# Minibinder variants against UPF0301 protein Pan189_41130

The target was the UPF0301 protein Pan189_41130 from Planctomycetota.

Target sequence: MTDSVRGKYLIAGHHLKDPNFFRTVVLMVEDNDGGSMGLVVNRPTEVEVRQAIAEHFDLPELDEPVYYGGPVEPEALFVLHNSVENSGGELPILPGLFVGNSAEAFEQIVKSVAANGDEMRYRVFAGCAGWSPGQLDGEIRRGDWHLVEGETDLLFSADPYDAWDRMIRHAGDPHPFFPDQKGNPEWN

Starting binder sequence: SYFDFAVEMLDKYGKQFLIFMVRLLAEVEGLTFEEFREKYNVTDDLEEFKKFVKEFSEKAYELLFR

Here is the predicted structure of the unmutated complex.
Amino acid sequence: MTDSVRGKYLIAGHHLKDPNFFRTVVLMVEDNDGGSMGLVVNRPTEVEVRQAIAEHFDLPELDEPVYYGGPVEPEALFVLHNSVENSGGELPILPGLFVGNSAEAFEQIVKSVAANGDEMRYRVFAGCAGWSPGQLDGEIRRGDWHLVEGETDLLFSADPYDAWDRMIRHAGDPHPFFPDQKGNPEWN
Amino acid sequence: SYFDFAVEMLDKYGKQFLIFMVRLLAEVEGLTFEEFREKYNVTDDLEEFKKFVKEFSEKAYELLFR
């Protein structure tokens, strides 16, 4: 029905060797005439979100890592979150999923999670991945990426180190969320 | 823009957020905190840091492809 990739996952193909994308899962967050943008969702860093604002708030249990979203604009920050109140009127990427880039939205989300545990969900990214018009279509056609329908729960799953292995096994299946107990890596 | 969020946080939280960003950018580069600061001559002057961050993508690209 729609030909937009917004809200879909790109799963890196086995032969994609670019260090920026090797074994990555990318959530597409923007797709328009100027090109497409996505966030790599399975590359956490050692830097924790609380380190950004901990001196100003009581954040005793906030140990979420910042994720490396891709090689473009590594200084840019993005927040994926499920707070309608902090969406700024943006269209959701997926049901109940929004991207934010304001200090106010970030603060409200982080404080809410710290105060009430994990009622709200979020993930902070540095940098993004981008494609010029027509570029992504070409990469998909030659097998660099497998395109899969997105689901918000997958984004917030607890195991970024297993995400690619699980999703590549089900590449071509529009619903790759079935559990898979064989996570052994055969590649280095 | 992509950059506005980081600048807003630097304006609001100052040195705390500056240190956070240096830790993050250093990890992206595969460097320690001190190695990153020395490589890019980063100080804790907020206005100099905002200028640095605005230009960082171009500097990183040049270094990666030299």

All structures and binding outcomes here were computed predictions, and none was measured experimentally.

## Round 1: A6F

With A6F, predicted binding was far weaker than for the starting design, which remained the baseline. Ala6, in the binder's first helix, had only grazed the target's Glu75, and the variant could not be placed reliably on the target. A phenyl ring may have been too bulky in these surroundings, next to the binder's Phe5.

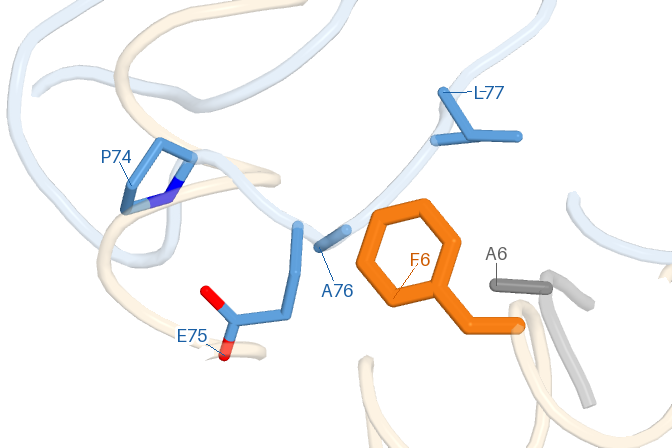
A6F overlaid on the baseline pose near target Pro74, Glu75 and Leu77, with the old side chain gray, the new one orange and target residues blue. Each close-up shows one of several predicted models, with close polar atoms joined by dashes; some don't hold up in repeat predictions, and the text doesn't count them.

## Round 2: F20V and F56H

F20V and F56H together came out far behind in the prediction and were dropped. Binder Phe20, in helix 2, had rested against the target's Val47, Gln51, Ala52 and Val66, while Phe56, in helix 4, lay on the target's Pro74. No dependable complex emerged. Valine covers less surface and histidine is more polar, so either edit could have eroded hydrophobic packing.

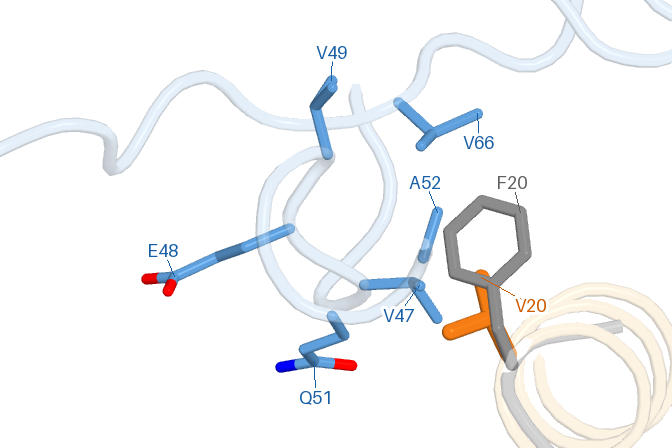
F20V on the baseline pose, among target Val47, Gln51, Ala52 and Val66.

## Round 3: L25T

L25T made the modelled interface deteriorate sharply, and the baseline stood. Leu25, in binder helix 2, had touched the target's Pro74; with threonine, the binder's placement became uncertain. A shorter side chain bearing a hydroxyl was probably a poor partner for the nonpolar proline ring.

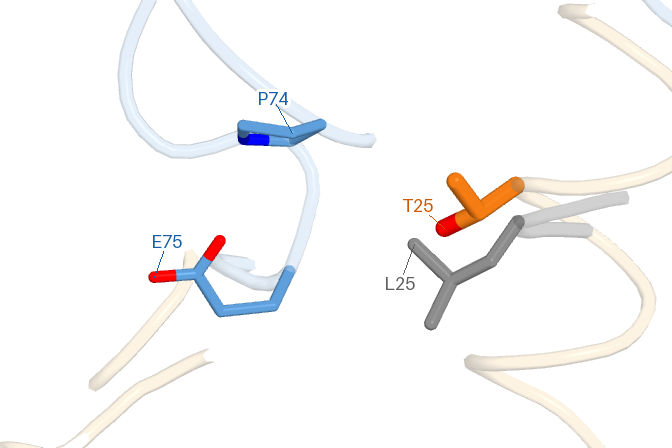
L25T on the baseline pose, beside target Pro74 and Glu75.

## Round 4: Y13N

Y13N gave much weaker predicted binding and was not kept. Tyr13, in binder helix 1, had nestled against the target's Ile53, His56, Phe57 and Glu107, also hydrogen-bonding to that glutamate. The variant had no trustworthy binding arrangement. Asparagine can form hydrogen bonds, but likely lacked the reach and broad surface needed here.

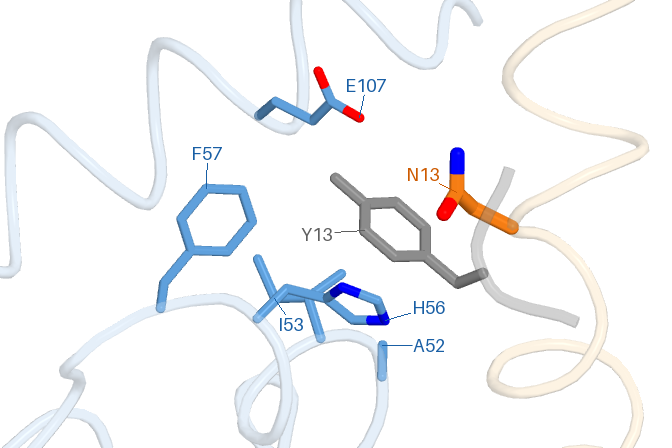
Y13N on the baseline pose, facing target Ile53, His56, Phe57 and Glu107.

## Round 5: Y13L

Y13L also fell far behind in the prediction, so the binder kept Tyr13. Leucine preserved hydrophobic character, yet the complex was again poorly defined. Greasiness alone apparently could not replace a ring against the target's His56 and Phe57 together with a hydroxyl for Glu107.

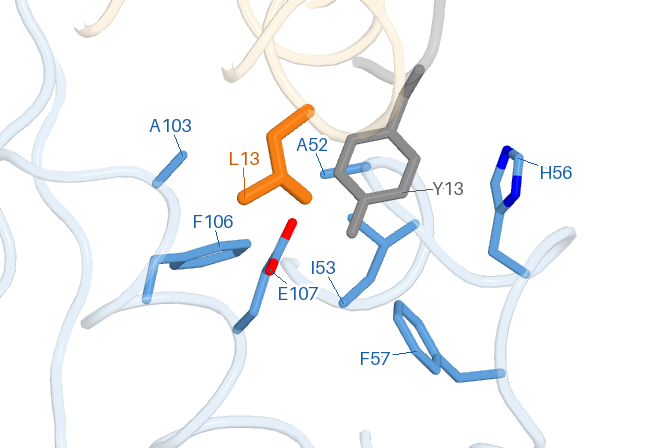
Y13L on the baseline pose, near target His56, Phe57, Phe106 and Glu107.

## Round 6: Q16F and L24Y

Under Q16F and L24Y, the modelled interface deteriorated severely, and neither edit was retained. In binder helix 2, Gln16 had lain along the target's Ala52, Ile53 and Glu55 and hydrogen-bonded to His56, while Leu24 met the target's Val47, Val66 and Ala126. The variant's contacts could not be read reliably. Losing glutamine's polar group or crowding the leucine site might each have contributed.

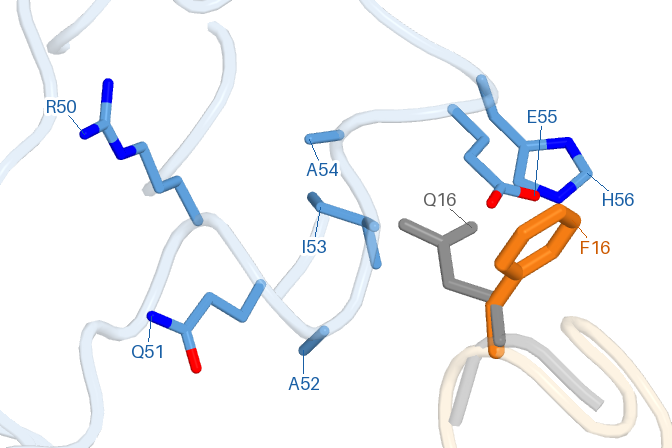
Q16F on the baseline pose, alongside target Ala52, Ile53, Glu55 and His56.

## Round 7: K12N and Q16F

Pairing K12N with Q16F left predicted binding far weaker and the baseline unchanged. Lys12, in binder helix 1, had formed a salt bridge with the target's Glu107, which neutral asparagine cannot reproduce. No convincing pose was found. Both variants containing Q16F had fared badly, casting suspicion on it, but it was never tested alone.

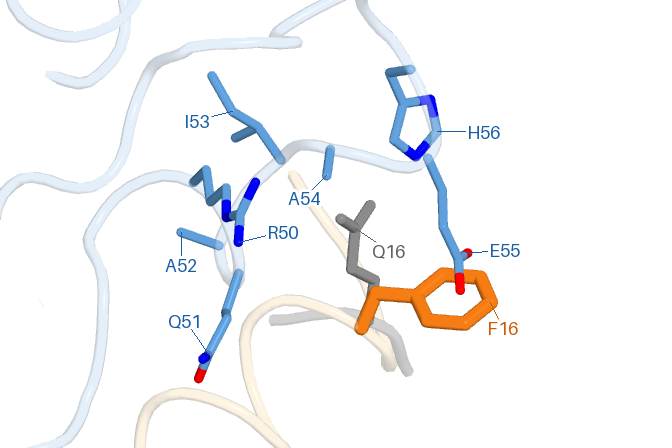
Q16F on the baseline pose, against the target stretch from Arg50 to His56.

## Round 8: E8G and Y13F

E8G with Y13F finished far behind in the prediction and was set aside. Binder Glu8 had hydrogen-bonded to the backbone of the target's Ala103, and Tyr13 to the target's Glu107. The variant lacked a well-defined placement. Phenylalanine kept the ring without its hydroxyl, while glycine removed a side chain and may have loosened helix 1; their effects could not be separated.

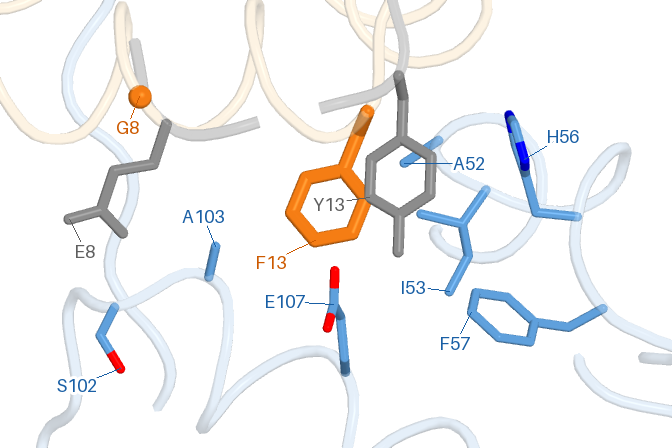
Y13F and E8G on the baseline pose, with target His56, Phe57, Ala103 and Glu107.

## Round 9: F56Y

F56Y improved the modelled interface and entered the baseline. In binder helix 4, Tyr56 lay against the target's Pro74 just as phenylalanine had, so the contacts did not explain the gain. Aromatic faces generally pair well with proline, and the hydroxyl may have suited a partly exposed position.

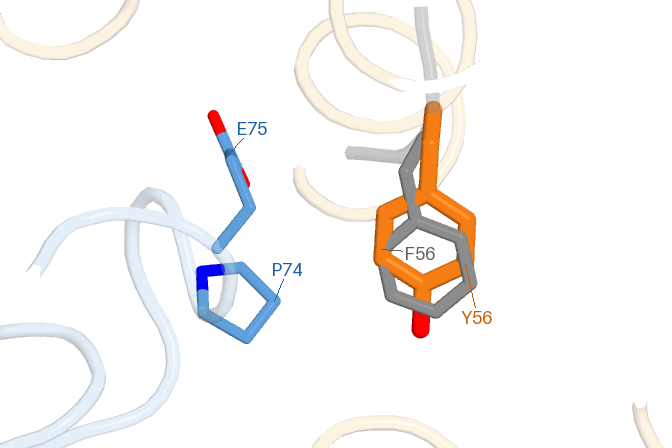
F56Y next to target Pro74 and Glu75.

## Round 10: L64Y

L64Y left predicted binding essentially unchanged, and the baseline kept leucine. Near the end of binder helix 4, Leu64 had touched the target's Pro71 and made a backbone hydrogen bond to Asn20. Tyrosine reached both Pro71 and Val72 but lacked that bond, so the gain and loss may have cancelled.

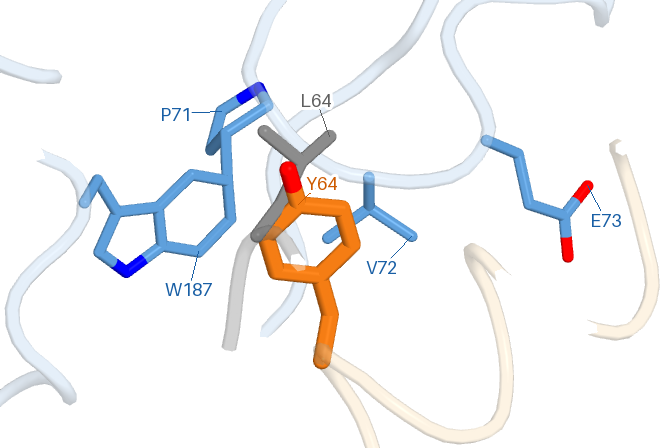
L64Y near target Pro71 and Val72, with the old binder overlaid on the new pose.

## Round 11: M9F

After M9F, the modelled interface deteriorated greatly, and methionine stayed. Met9, in binder helix 1, had fitted against the target's Ala103 and Phe106. Phenylalanine kept both partners and added Glu107, while binder Tyr13 lost its packing against that glutamate. The rigid ring may have crowded a site that accommodated flexible methionine, although this small rearrangement hardly explained so large a drop.

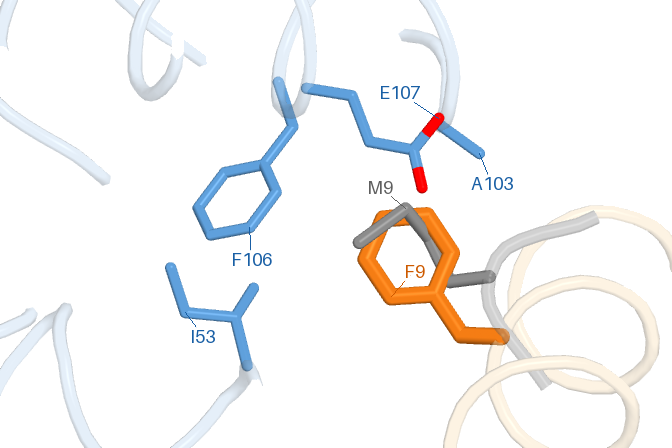
M9F among target Ile53, Ala103, Phe106 and Glu107.

## Round 12: F5N and A6F

F5N and A6F together came out far ahead in the prediction and joined F56Y in the baseline. Binder Phe5 had contacted the target's Leu77, Asn101, Ser102, Ala103 and Phe106. The smaller Asn5 stayed against Asn101 and Ser102 and hydrogen-bonded to the Asn101 backbone. Binder Phe6 now leaned on the target's Glu75, which alanine had scarcely reached.

Contacts also shifted beyond helix 1. Binder Gln16 gained a hydrogen bond to the target's Gln51 backbone, Leu24 exchanged target Ala126 for Thr45, and Leu64 reached target Val72. Binder Tyr13 and Leu25 lost packing against target Glu107 and Glu75, respectively.

Since A6F alone had fared badly, shrinking its neighbour may have allowed the helix to settle with room for the ring. However, F5N was never isolated and Tyr56 was now present, so neither edit could take sole credit.

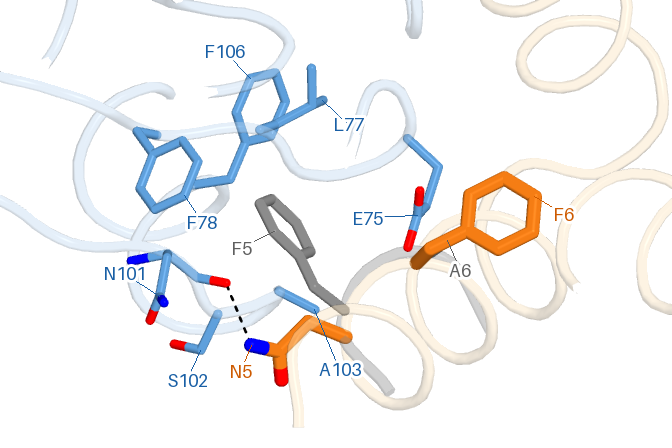
F5N and A6F with target Glu75, Leu77, Asn101 and Ser102.

## Round 13: L64Y

L64Y, repeated on the updated baseline, made predicted binding stronger and was carried forward. Tyr64 touched the target's Pro71 and Val72, as leucine by now did. Elsewhere, binder Phe65 gained contact with target Trp131, and Tyr13 recovered its packing on target Glu107. Unlike in round 10, there was no hydrogen bond to Asn20 to lose, which may have let these additions count as a net gain.

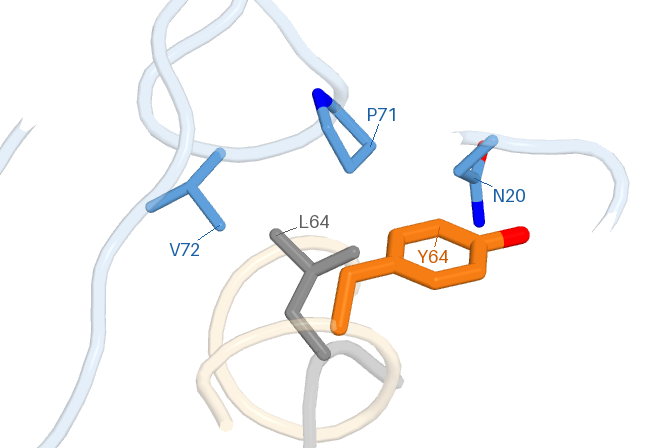
L64Y beside target Asn20, Pro71 and Val72.

## Round 14: N5H and L25E

With N5H and L25E, predicted binding became far weaker, and both were discarded. Binder Asn5 had hydrogen-bonded to the backbone and side chain of the target's Asn101 and touched Ser102, while Leu25 covered target Pro74. The variant could not be positioned with confidence. Histidine may have disrupted the hydrogen-bond geometry, or glutamate may have put charge against a nonpolar surface, consistent with the poor showing of threonine there.

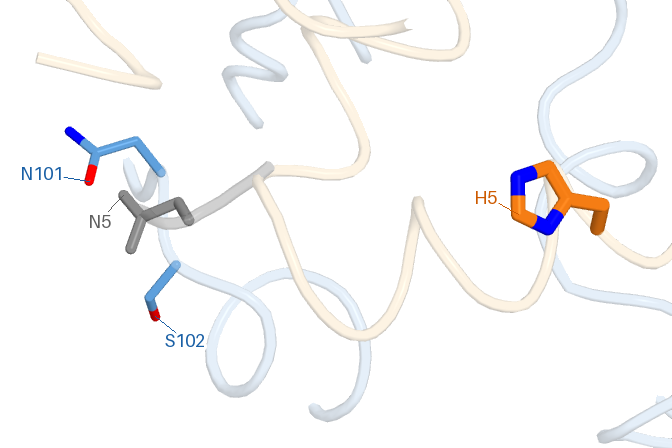
N5H on the baseline pose, by target Asn101 and Ser102.

## Round 15: R23L

R23L came out behind in the prediction and was not adopted. Arg23, in binder helix 2, had hydrogen-bonded to the target's Gln51, whereas leucine merely brushed Val47 and Gln51. The edit apparently surrendered a polar contact for very little packing.

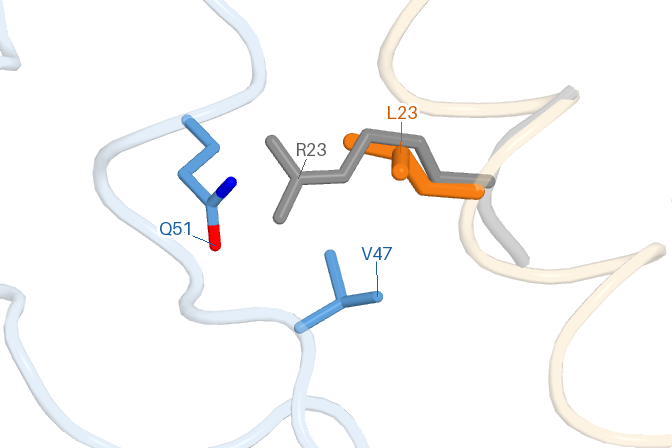
R23L opposite target Val47 and Gln51.

## The best design and what the target favored

The round 13 design, carrying F5N, A6F, F56Y and L64Y, ranked highest. Its interface was confidently modelled, and its predicted binding was far stronger than that of the start.

Final binder sequence: SYFDNFVEMLDKYGKQFLIFMVRLLAEVEGLTFEEFREKYNVTDDLEEFKKFVKEYSEKAYELYFR

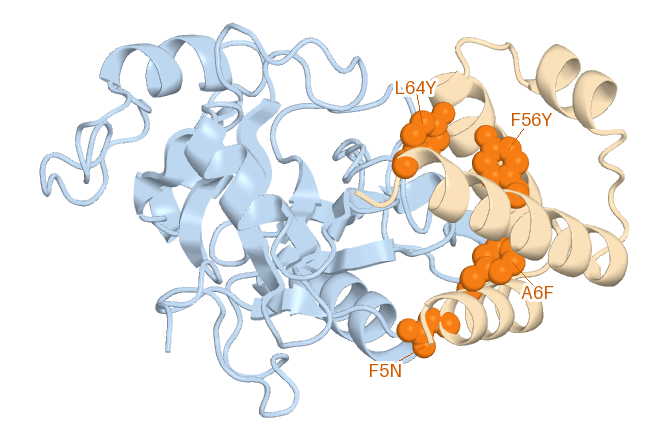
The final complex, with the target pale blue, the binder pale orange and side chains differing from the start as orange spheres.

In binder helix 1, the predictions favored a small hydrogen-bonding Asn5 at target Asn101, paired with aromatic Phe6 at Glu75. They preferred flexible Met9 against target Ala103 and Phe106, and Tyr13, offering both ring and hydroxyl, at target His56, Phe57 and Glu107. The best design also retained the Lys12 salt bridge.

In helix 2, they favored hydrogen-bonding Arg23 at target Gln51 and nonpolar Leu25 at target Pro74. Polar Gln16 and hydrophobic Phe20 and Leu24 also appeared worth keeping, though only paired edits tested them. In helix 4, tyrosines were preferred at position 56, against target Pro74, and at position 64, against target Pro71 and Val72, the latter only after helix 1 had changed.

The predictions disfavored smaller residues at position 13, polar ones at 25, leucine at 23, phenylalanine at 9, and phenylalanine at 6 while Phe5 remained.